Designing a minibinder for a phage tail assembly protein

The target is a phage tail assembly protein of bacterial origin, or possibly one domain of it. The binding site is made largely of loops, bordered by helices and a strand, and mixes charged side chains, hydrophobic surface and exposed backbone.

Target sequence: MLQVTRLDSRTFEVRVDGPPPTTHTVHLAPEYHRKLTGGRASEETLITRSFEFLLVRESNTSILRDFDLQVIGQYFPEYENEILERLG

Starting minibinder, 90 residues long: SREERRAEKLVKQFSGRLRYYQYGFEQPQIEPEFLLFALERFYNQVRQEYREFKRRNPKNRRLIRKFEKILREILELYKVVFERYKKENQ

A model of the two together, with the target as the first chain:
Amino acid sequence: MLQVTRLDSRTFEVRVDGPPPTTHTVHLAPEYHRKLTGGRASEETLITRSFEFLLVRESNTSILRDFDLQVIGQYFPEYENEILERLG
Amino acid sequence: SREERRAEKLVKQFSGRLRYYQYGFEQPQIEPEFLLFALERFYNQVRQEYREFKRRNPKNRRLIRKFEKILREILELYKVVFERYKKENQ
């Protein structure tokens, strides 16, 4: 199970159930959120769909613990195209 | 060809994922125990794609060499991660 909690204007905590459970600090620039979603999905929805993308590919224990959301596309080149499909 | 375009995509994705594991190790953001498991699974995935591509496209040496480089780099990273795992569990 995924739980996304806003910590401040640009920072979120994502908890992923285990075993073992993991917690991730995710930073999201408003500019990047708008670039990807055009305002059509909330920041929490974008983050949820992004973790769903990662969890198909990695266990939660292999997800970075503290990262900017846009970093995903630097390592997973298919990310931005596939996230658009998951948001639709 | 369609197979070669697919292989180009896969090599790009695998190279990205290798860099992701390198970053997760160096910062560190992924525990060695979990990273070893991830690298074993990743190696097997890359090897399966490599063997199928090489079988069907034996003359495309450029892409074959890219797969082989990725496989070597996974093993090199695995060795380094394993040494850290051993030190942390002494």

The binder's first helix faces target Glu58, Leu64, Tyr75 and Phe76, while the following loop and second helix meet the target stretch from Thr61 to Asp66. All structures and outcomes here are computed rather than measured. Each variant is made from the running best and compared with it, and residues belong to the binder unless marked as the target's.

1. Does Q29N/R41H make this a better or a worse binder? Prediction: a far worse binder. In the starting design, loop residue Gln29 rests against target Leu64 and hydrogen-bonds to the backbone of target Arg65 and Asp66, while Arg41 in helix 2 bonds to the backbone of target Arg57. The variant has no reliable pose, perhaps because the shorter side chains cannot reach those partners.

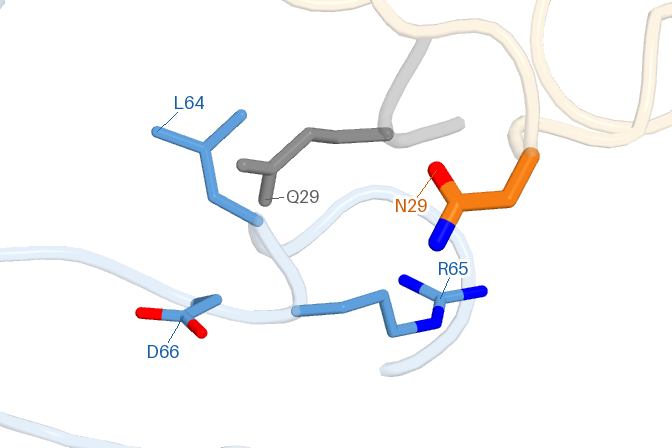
Q29N is overlaid on the earlier pose, with the old side chain gray, the new one orange, and target Leu64, Arg65 and Asp66 blue. Only one of the repeated predictions is pictured each time, with dashes for its possible hydrogen bonds; the text goes by what most predictions agree on, which may be fewer bonds.

2. Is G16N/Y20H/F34Y bad news for binding? Prediction: yes, very bad news. Tyr20 in helix 1 lies against target Leu64, Tyr75 and Phe76 and hydrogen-bonds to the backbone of target Ser62 and Leu64. Gly16 grazes target Tyr75, and Phe34 meets target Thr61. No convincing complex emerges. Histidine may be too short to replace Tyr20, although any of the mutations could contribute.

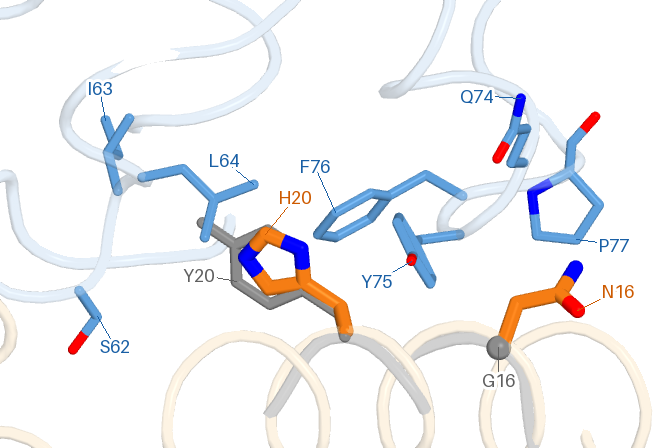
Y20H and G16N are overlaid on the earlier pose beside target Ser62, Leu64, Tyr75 and Phe76.

3. Claim: Y21K/F34H/E73D binds better than the running best. Agree or disagree? Prediction: agree, it binds better. Tyr21 in helix 1 touched and hydrogen-bonded to target Glu58; Lys21 forms a salt bridge with it, and Tyr20 now touches it too. His34 keeps the helix 2 contact with target Thr61, while position 73 in helix 3 has no stable contact either way. The charge pair plausibly helps, but its effect is not isolated. All three mutations carry forward.

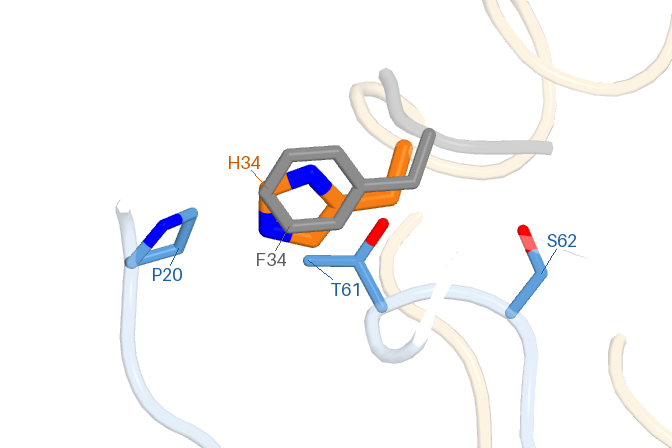
F34H is shown with target Pro20, Thr61 and Ser62.

4. How does R17T/Y20H affect recognition of the target? Prediction: recognition suffers badly. In the running best, Arg17 in helix 1 leans on target Phe76, which Tyr20 also contacts. Shortening both side chains may leave that aromatic surface poorly covered, and the variant cannot be placed with confidence.

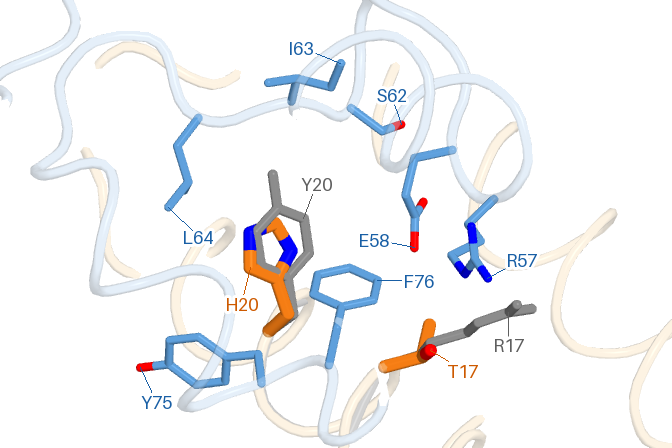
Y20H and R17T are overlaid on the earlier pose near target Glu58, Leu64, Tyr75 and Phe76.

5. Is Y20M/Y23I/H34Q an improvement in binding? Prediction: no, a large regression. Tyr20 and its helix 1 neighbor Tyr23 both cover target Leu64 and Tyr75, while His34 meets target Thr61. All three rings disappear, and no dependable pose remains. Methionine is hydrophobic but lacks tyrosine's hydrogen-bonding hydroxyl, which may be part of the cost.

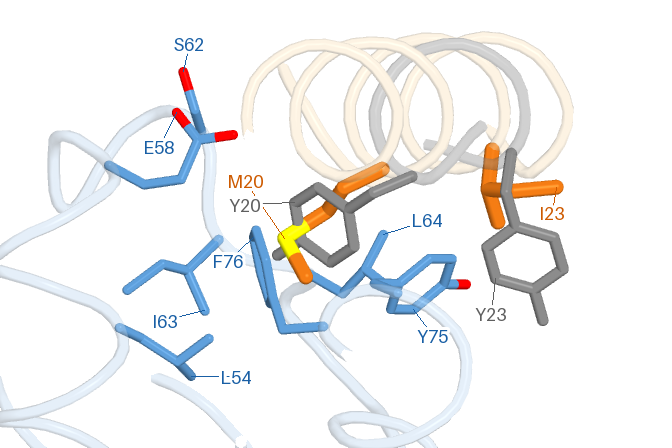
Y20M and Y23I appear with target Ser62, Leu64, Tyr75 and Phe76.

6. Does R17Y/R19W/A38V give a better or a worse binder? Prediction: a much worse binder. Arg19 in helix 1 hydrogen-bonds to the backbone of target Gln74 and lies along target Tyr75. Arg17 contacts target Phe76, and Ala38 in helix 2 brushes target Ser62. The variant's placement is uncertain; rigid aromatics may be poor substitutes for arginine's flexible reach and charged tip.

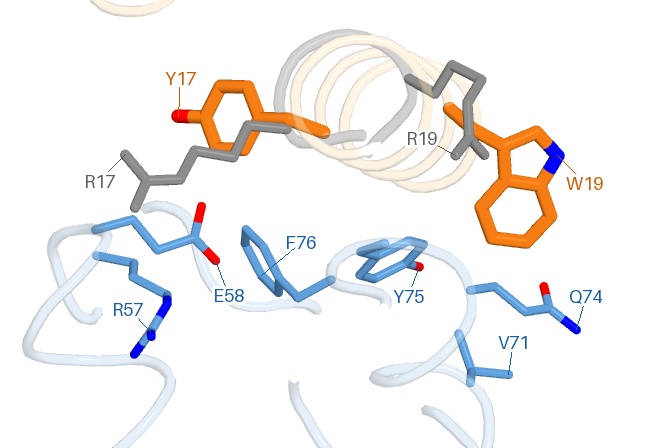
R17Y and R19W appear with target Glu58, Gln74, Tyr75 and Phe76.

7. Is K21R/Q29E/I30V bad news for the binder? Prediction: yes, binding is far weaker. Lys21 pairs with target Glu58, Gln29 bonds to the target backbone, and loop residue Ile30 rests on target Ser62. The changes look conservative, yet no reliable pose survives. One possible reason is that glutamate adds a negative charge and loses the hydrogen-bond donor of glutamine's side chain.

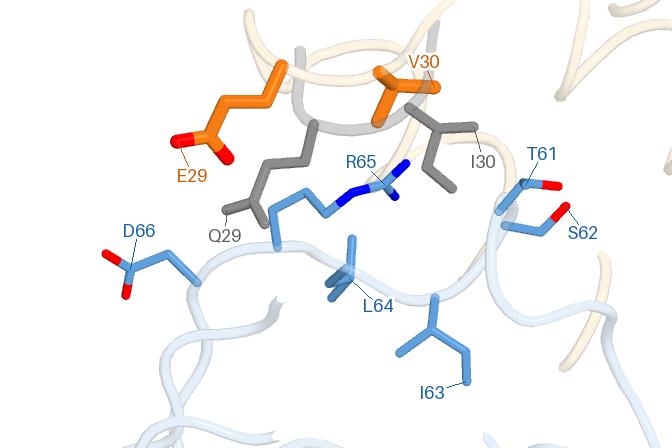
Q29E and I30V are shown with target Ser62, Leu64, Arg65 and Asp66.

8. Claim: K12R/Y20G/Y23L beats the running best. Agree or disagree? Prediction: disagree; it binds far worse. Lys12 in helix 1 only skims target Pro77, whereas Tyr20 and Tyr23 both press against target Leu64 and Tyr75. Glycine removes the whole side chain at position 20 and tends to loosen helices, which could explain why no credible complex appears.

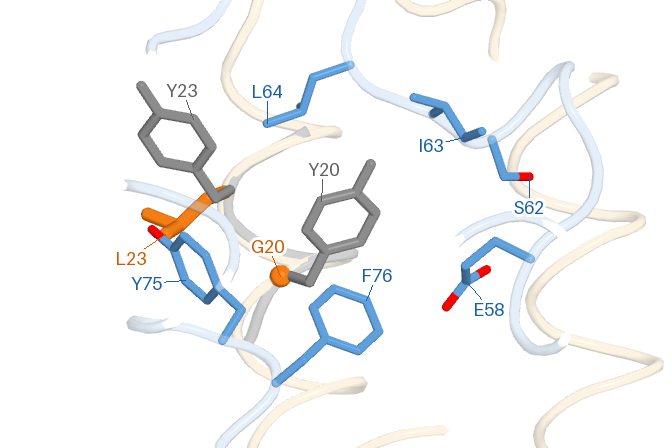
Y20G and Y23L are overlaid on the earlier pose beside target Leu64, Tyr75 and Phe76.

9. What does Q13S/E31H do to target recognition? Prediction: recognition suffers greatly. Gln13 in helix 1 sits against target Glu78, while loop residue Glu31 has no lasting target contact. The variant lacks a trustworthy pose. Serine may be too short to reach target Glu78, but these contacts do not readily explain so large a loss.

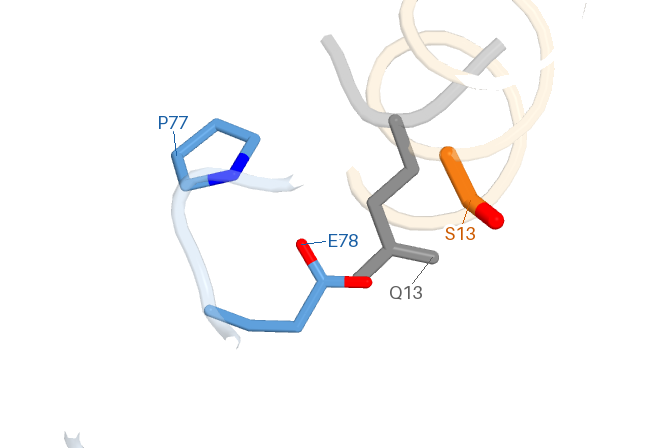
Q13S is shown with target Pro77 and Glu78.

10. Does Q13E/A38L improve binding? Prediction: no, it is a major regression. Glutamate puts a negative charge where Gln13 meets target Glu78, and leucine adds bulk where Ala38 just reaches target Ser62. Repulsion and crowding are both plausible, though the variant's placement is too uncertain to show either.

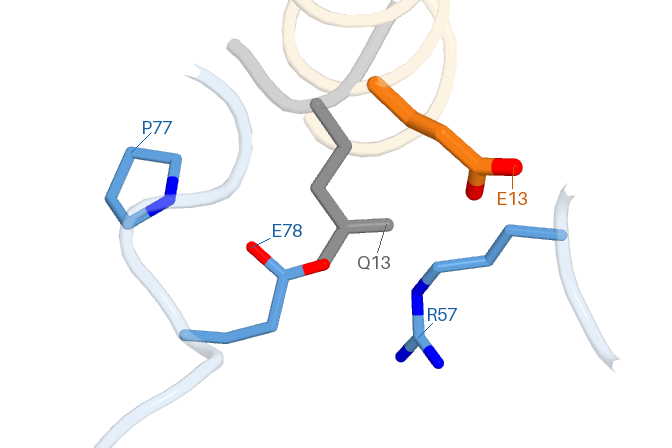
Q13E appears with target Arg57, Pro77 and Glu78.

11. Is the binder better or worse with G16V/R19K/E31H? Prediction: far worse. Gly16 lies close to target Tyr75, so a branched valine may not fit there. Lysine keeps the charge of Arg19 but may miss its bond to the backbone of target Gln74. Glu31 has no regular contact to lose, and the variant finds no clear pose.

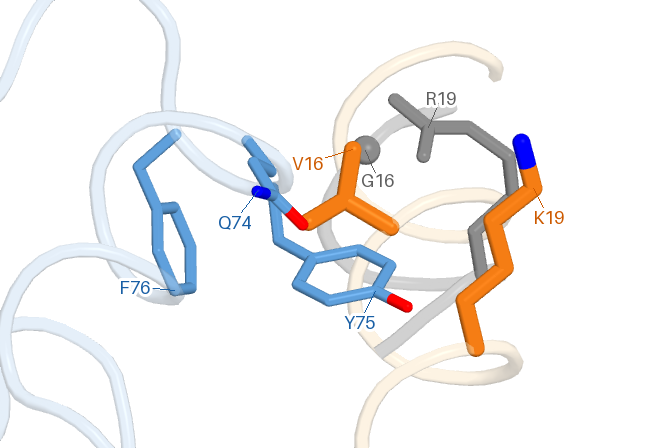
R19K and G16V appear with target Gln74, Tyr75 and Phe76.

12. Is R19K/Y23L bad news for binding? Prediction: yes, it's bad news. Lys19 still touches target Tyr75 but loses arginine's hydrogen bond to the backbone of target Gln74. Leu23 keeps tyrosine's contacts with target Leu64 and Tyr75. Nearby, Gln27 takes over from Gln29 at target Leu64 and Arg65, and Tyr20 gains contact with target Ile63 while losing its bond to target Ser62. The missing Arg19 bond is a reasonable suspect, though not an isolated one.

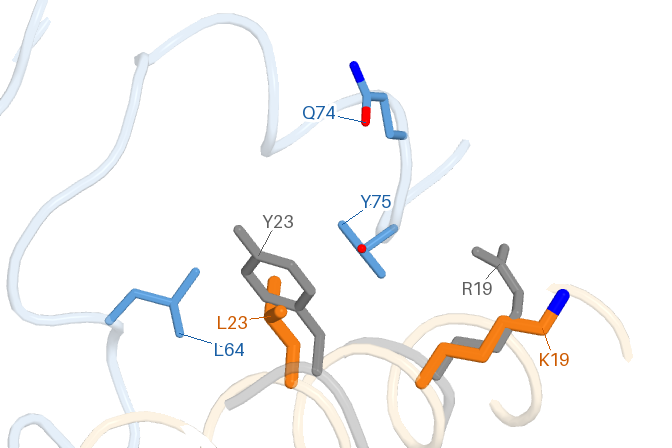
Y23L and R19K are shown with target Leu64, Gln74 and Tyr75.

13. Claim: Q29H/A38Q is a better binder than the running best. Agree or disagree? Prediction: disagree; it binds much worse. A histidine ring may not reproduce the bonds from Gln29 to the backbone of target Arg65 and Asp66. Glutamine also needs more room than Ala38 beside target Ser62. No dependable complex emerges to distinguish these explanations.

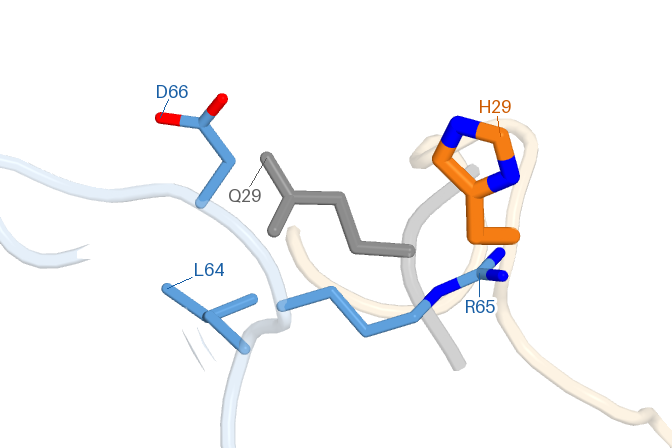
Q29H is overlaid on the earlier pose beside target Leu64, Arg65 and Asp66.

14. How does Y23L/P28G affect recognition of the target? Prediction: recognition improves. Leu23 keeps tyrosine's contact with target Tyr75 but gives up target Leu64. Tyr20 gains target Ile63, losing its contact with target Glu58 and its bond to target Ser62. Loop position 28 has no stable target contact before or after. Glycine may let the loop settle more comfortably, but the contacts alone do not explain the gain. Both mutations carry forward.

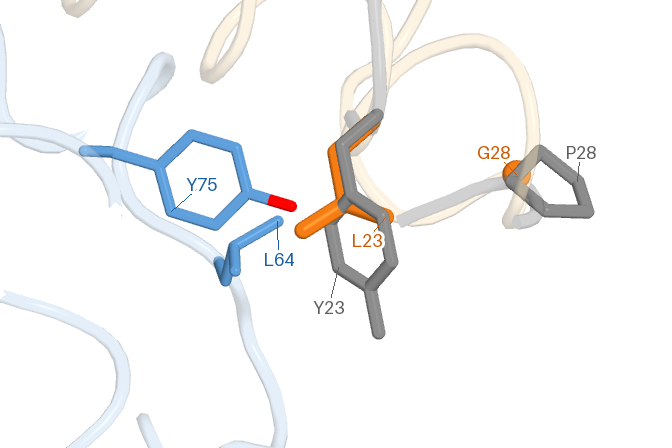
Y23L and P28G are shown with target Leu64 and Tyr75.

15. Is R17Q/R19T/G24D an improvement in binding? Prediction: no, a steep regression. In the running best, Arg17 now forms a salt bridge with target Glu58, bonds to the backbone of target Arg57 and touches target Phe76. Arg19 holds target Gln74 and Tyr75, and Gly24 in helix 1 grazes target Leu64. Losing both arginines and placing a carboxylate near a hydrophobic residue may explain the lack of a reliable pose.

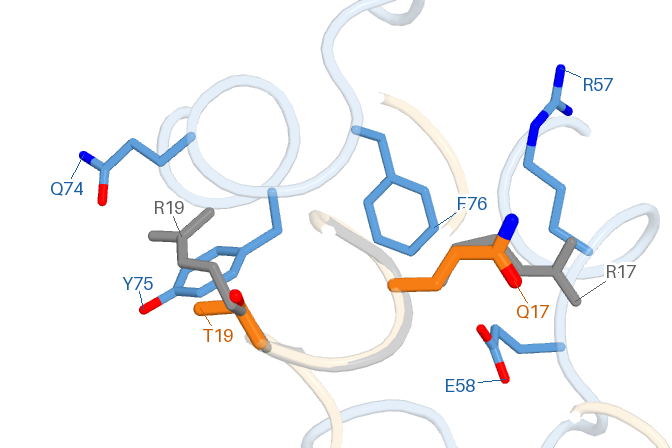
R17Q and R19T are overlaid on the earlier pose near target Arg57, Glu58, Gln74 and Tyr75.

16. Does R19I/Y20K/Q29E make a better or a worse binder? Prediction: a far worse binder. Arg19, Tyr20 and Gln29 each combine packing with hydrogen bonding to the target backbone. The replacements alter that chemistry and put a charged lysine where Tyr20 meets target Ile63, Leu64, Tyr75 and Phe76, probably a poor match. The variant cannot be placed convincingly.

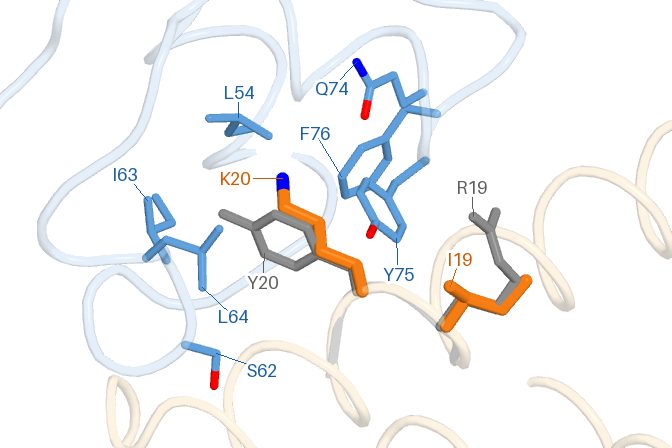
Y20K and R19I are overlaid on the earlier pose near target Leu64, Gln74, Tyr75 and Phe76.

17. Is L23P/Q29E bad news for binding? Prediction: yes, very bad news. Leu23 rests on target Tyr75 from within helix 1, which proline could distort. Glutamate may again upset the bonds from position 29 to the backbone of target Arg65 and Asp66. The resulting pose is unreliable.

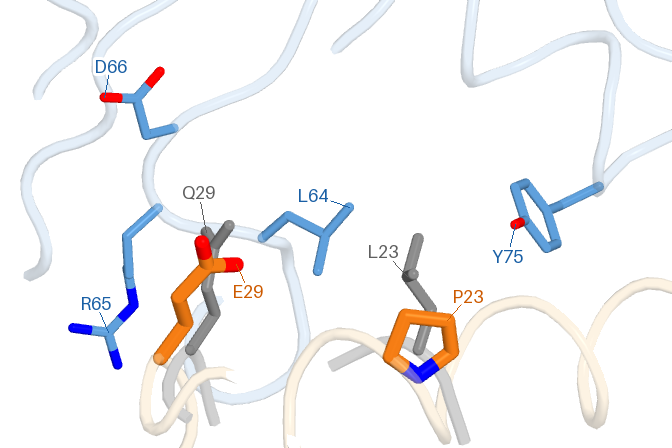
Q29E and L23P are overlaid on the earlier pose near target Leu64, Arg65, Asp66 and Tyr75.

18. Claim: Q13R/R19F/Y20F outperforms the running best. Agree or disagree? Prediction: disagree; it binds far worse. Arginine in place of Gln13 might seem to suit target Glu78, yet no credible complex forms. Phenylalanine side chains cannot make the bonds that Arg19 and Tyr20 offer the backbone of target Gln74 and Leu64, respectively. That suggests packing alone is insufficient, though the three effects cannot be separated.

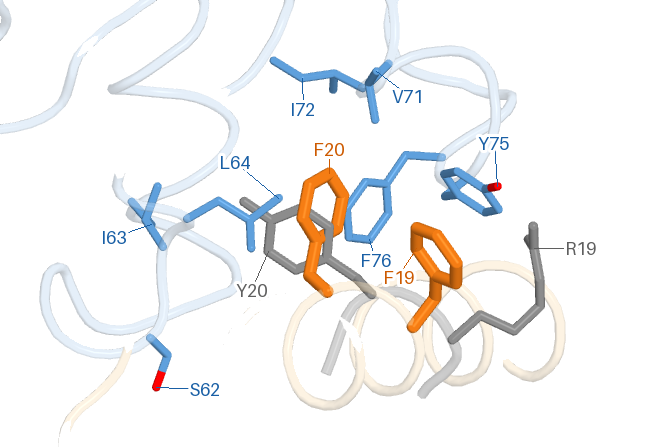
Y20F and R19F appear with target Ile63, Leu64, Tyr75 and Phe76.

19. What is the effect of K12Q/Q13E/A38P on recognition? Prediction: recognition suffers severely. Glu13 still touches target Glu78, as glutamine did, but brings a like charge close to target Glu78 and Glu82. Gln12 loses lysine's faint contact with target Pro77. Pro38 skims target Ser59 and Thr61 as well as target Ser62, which alanine already brushed. Charge repulsion and proline strain in helix 2 may both contribute.

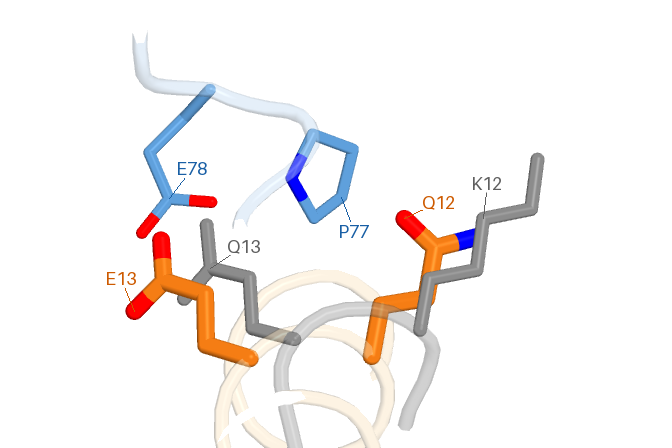
Q13E and K12Q are shown with target Pro77 and Glu78.

The best design overall is variant 14, which carries Y21K/Y23L/P28G/F34H/E73D and is predicted to bind better than the start, with a confidently modelled interface.

Final sequence: SREERRAEKLVKQFSGRLRYKQLGFEQGQIEPEHLLFALERFYNQVRQEYREFKRRNPKNRRLIRKFEKILRDILELYKVVFERYKKENQ

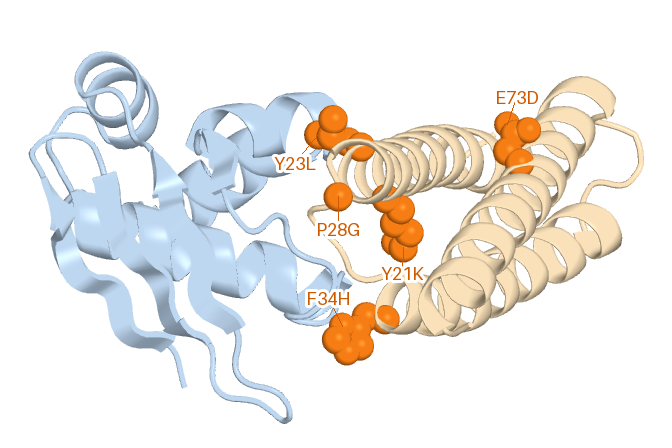
The final complex shows the target in pale blue and the binder in pale orange, with side chains that differ from the start as orange spheres.

So what does this target want? The predictions favor a binder that covers its hydrophobic patch while hydrogen-bonding to the backbone around it. Tyr20 does both, meeting target Ile63, Leu64, Tyr75 and Phe76. Arg19 supplies a long donor for the backbone of target Gln74, and Gln29 offers a neutral amide beside target Arg65 and Asp66.

Around that core, the predictions favor positive charges, Arg17 and Lys21, facing target Glu58, and neutral Gln13 beside target Glu78. Leu23, Ile30 and His34 add packing against target Tyr75, Ser62 and Thr61, respectively, although leucine at 23 accompanies a gain only alongside glycine at 28.

Every variant combines mutations, so cautions about single positions are inferences. With that limit, the predictions favor keeping Gln13, Arg17, Arg19, Tyr20 and Gln29, leaving Gly16, Gly24 and Ala38 small, and avoiding both new prolines in the interface helices and negative charge beside target Glu78.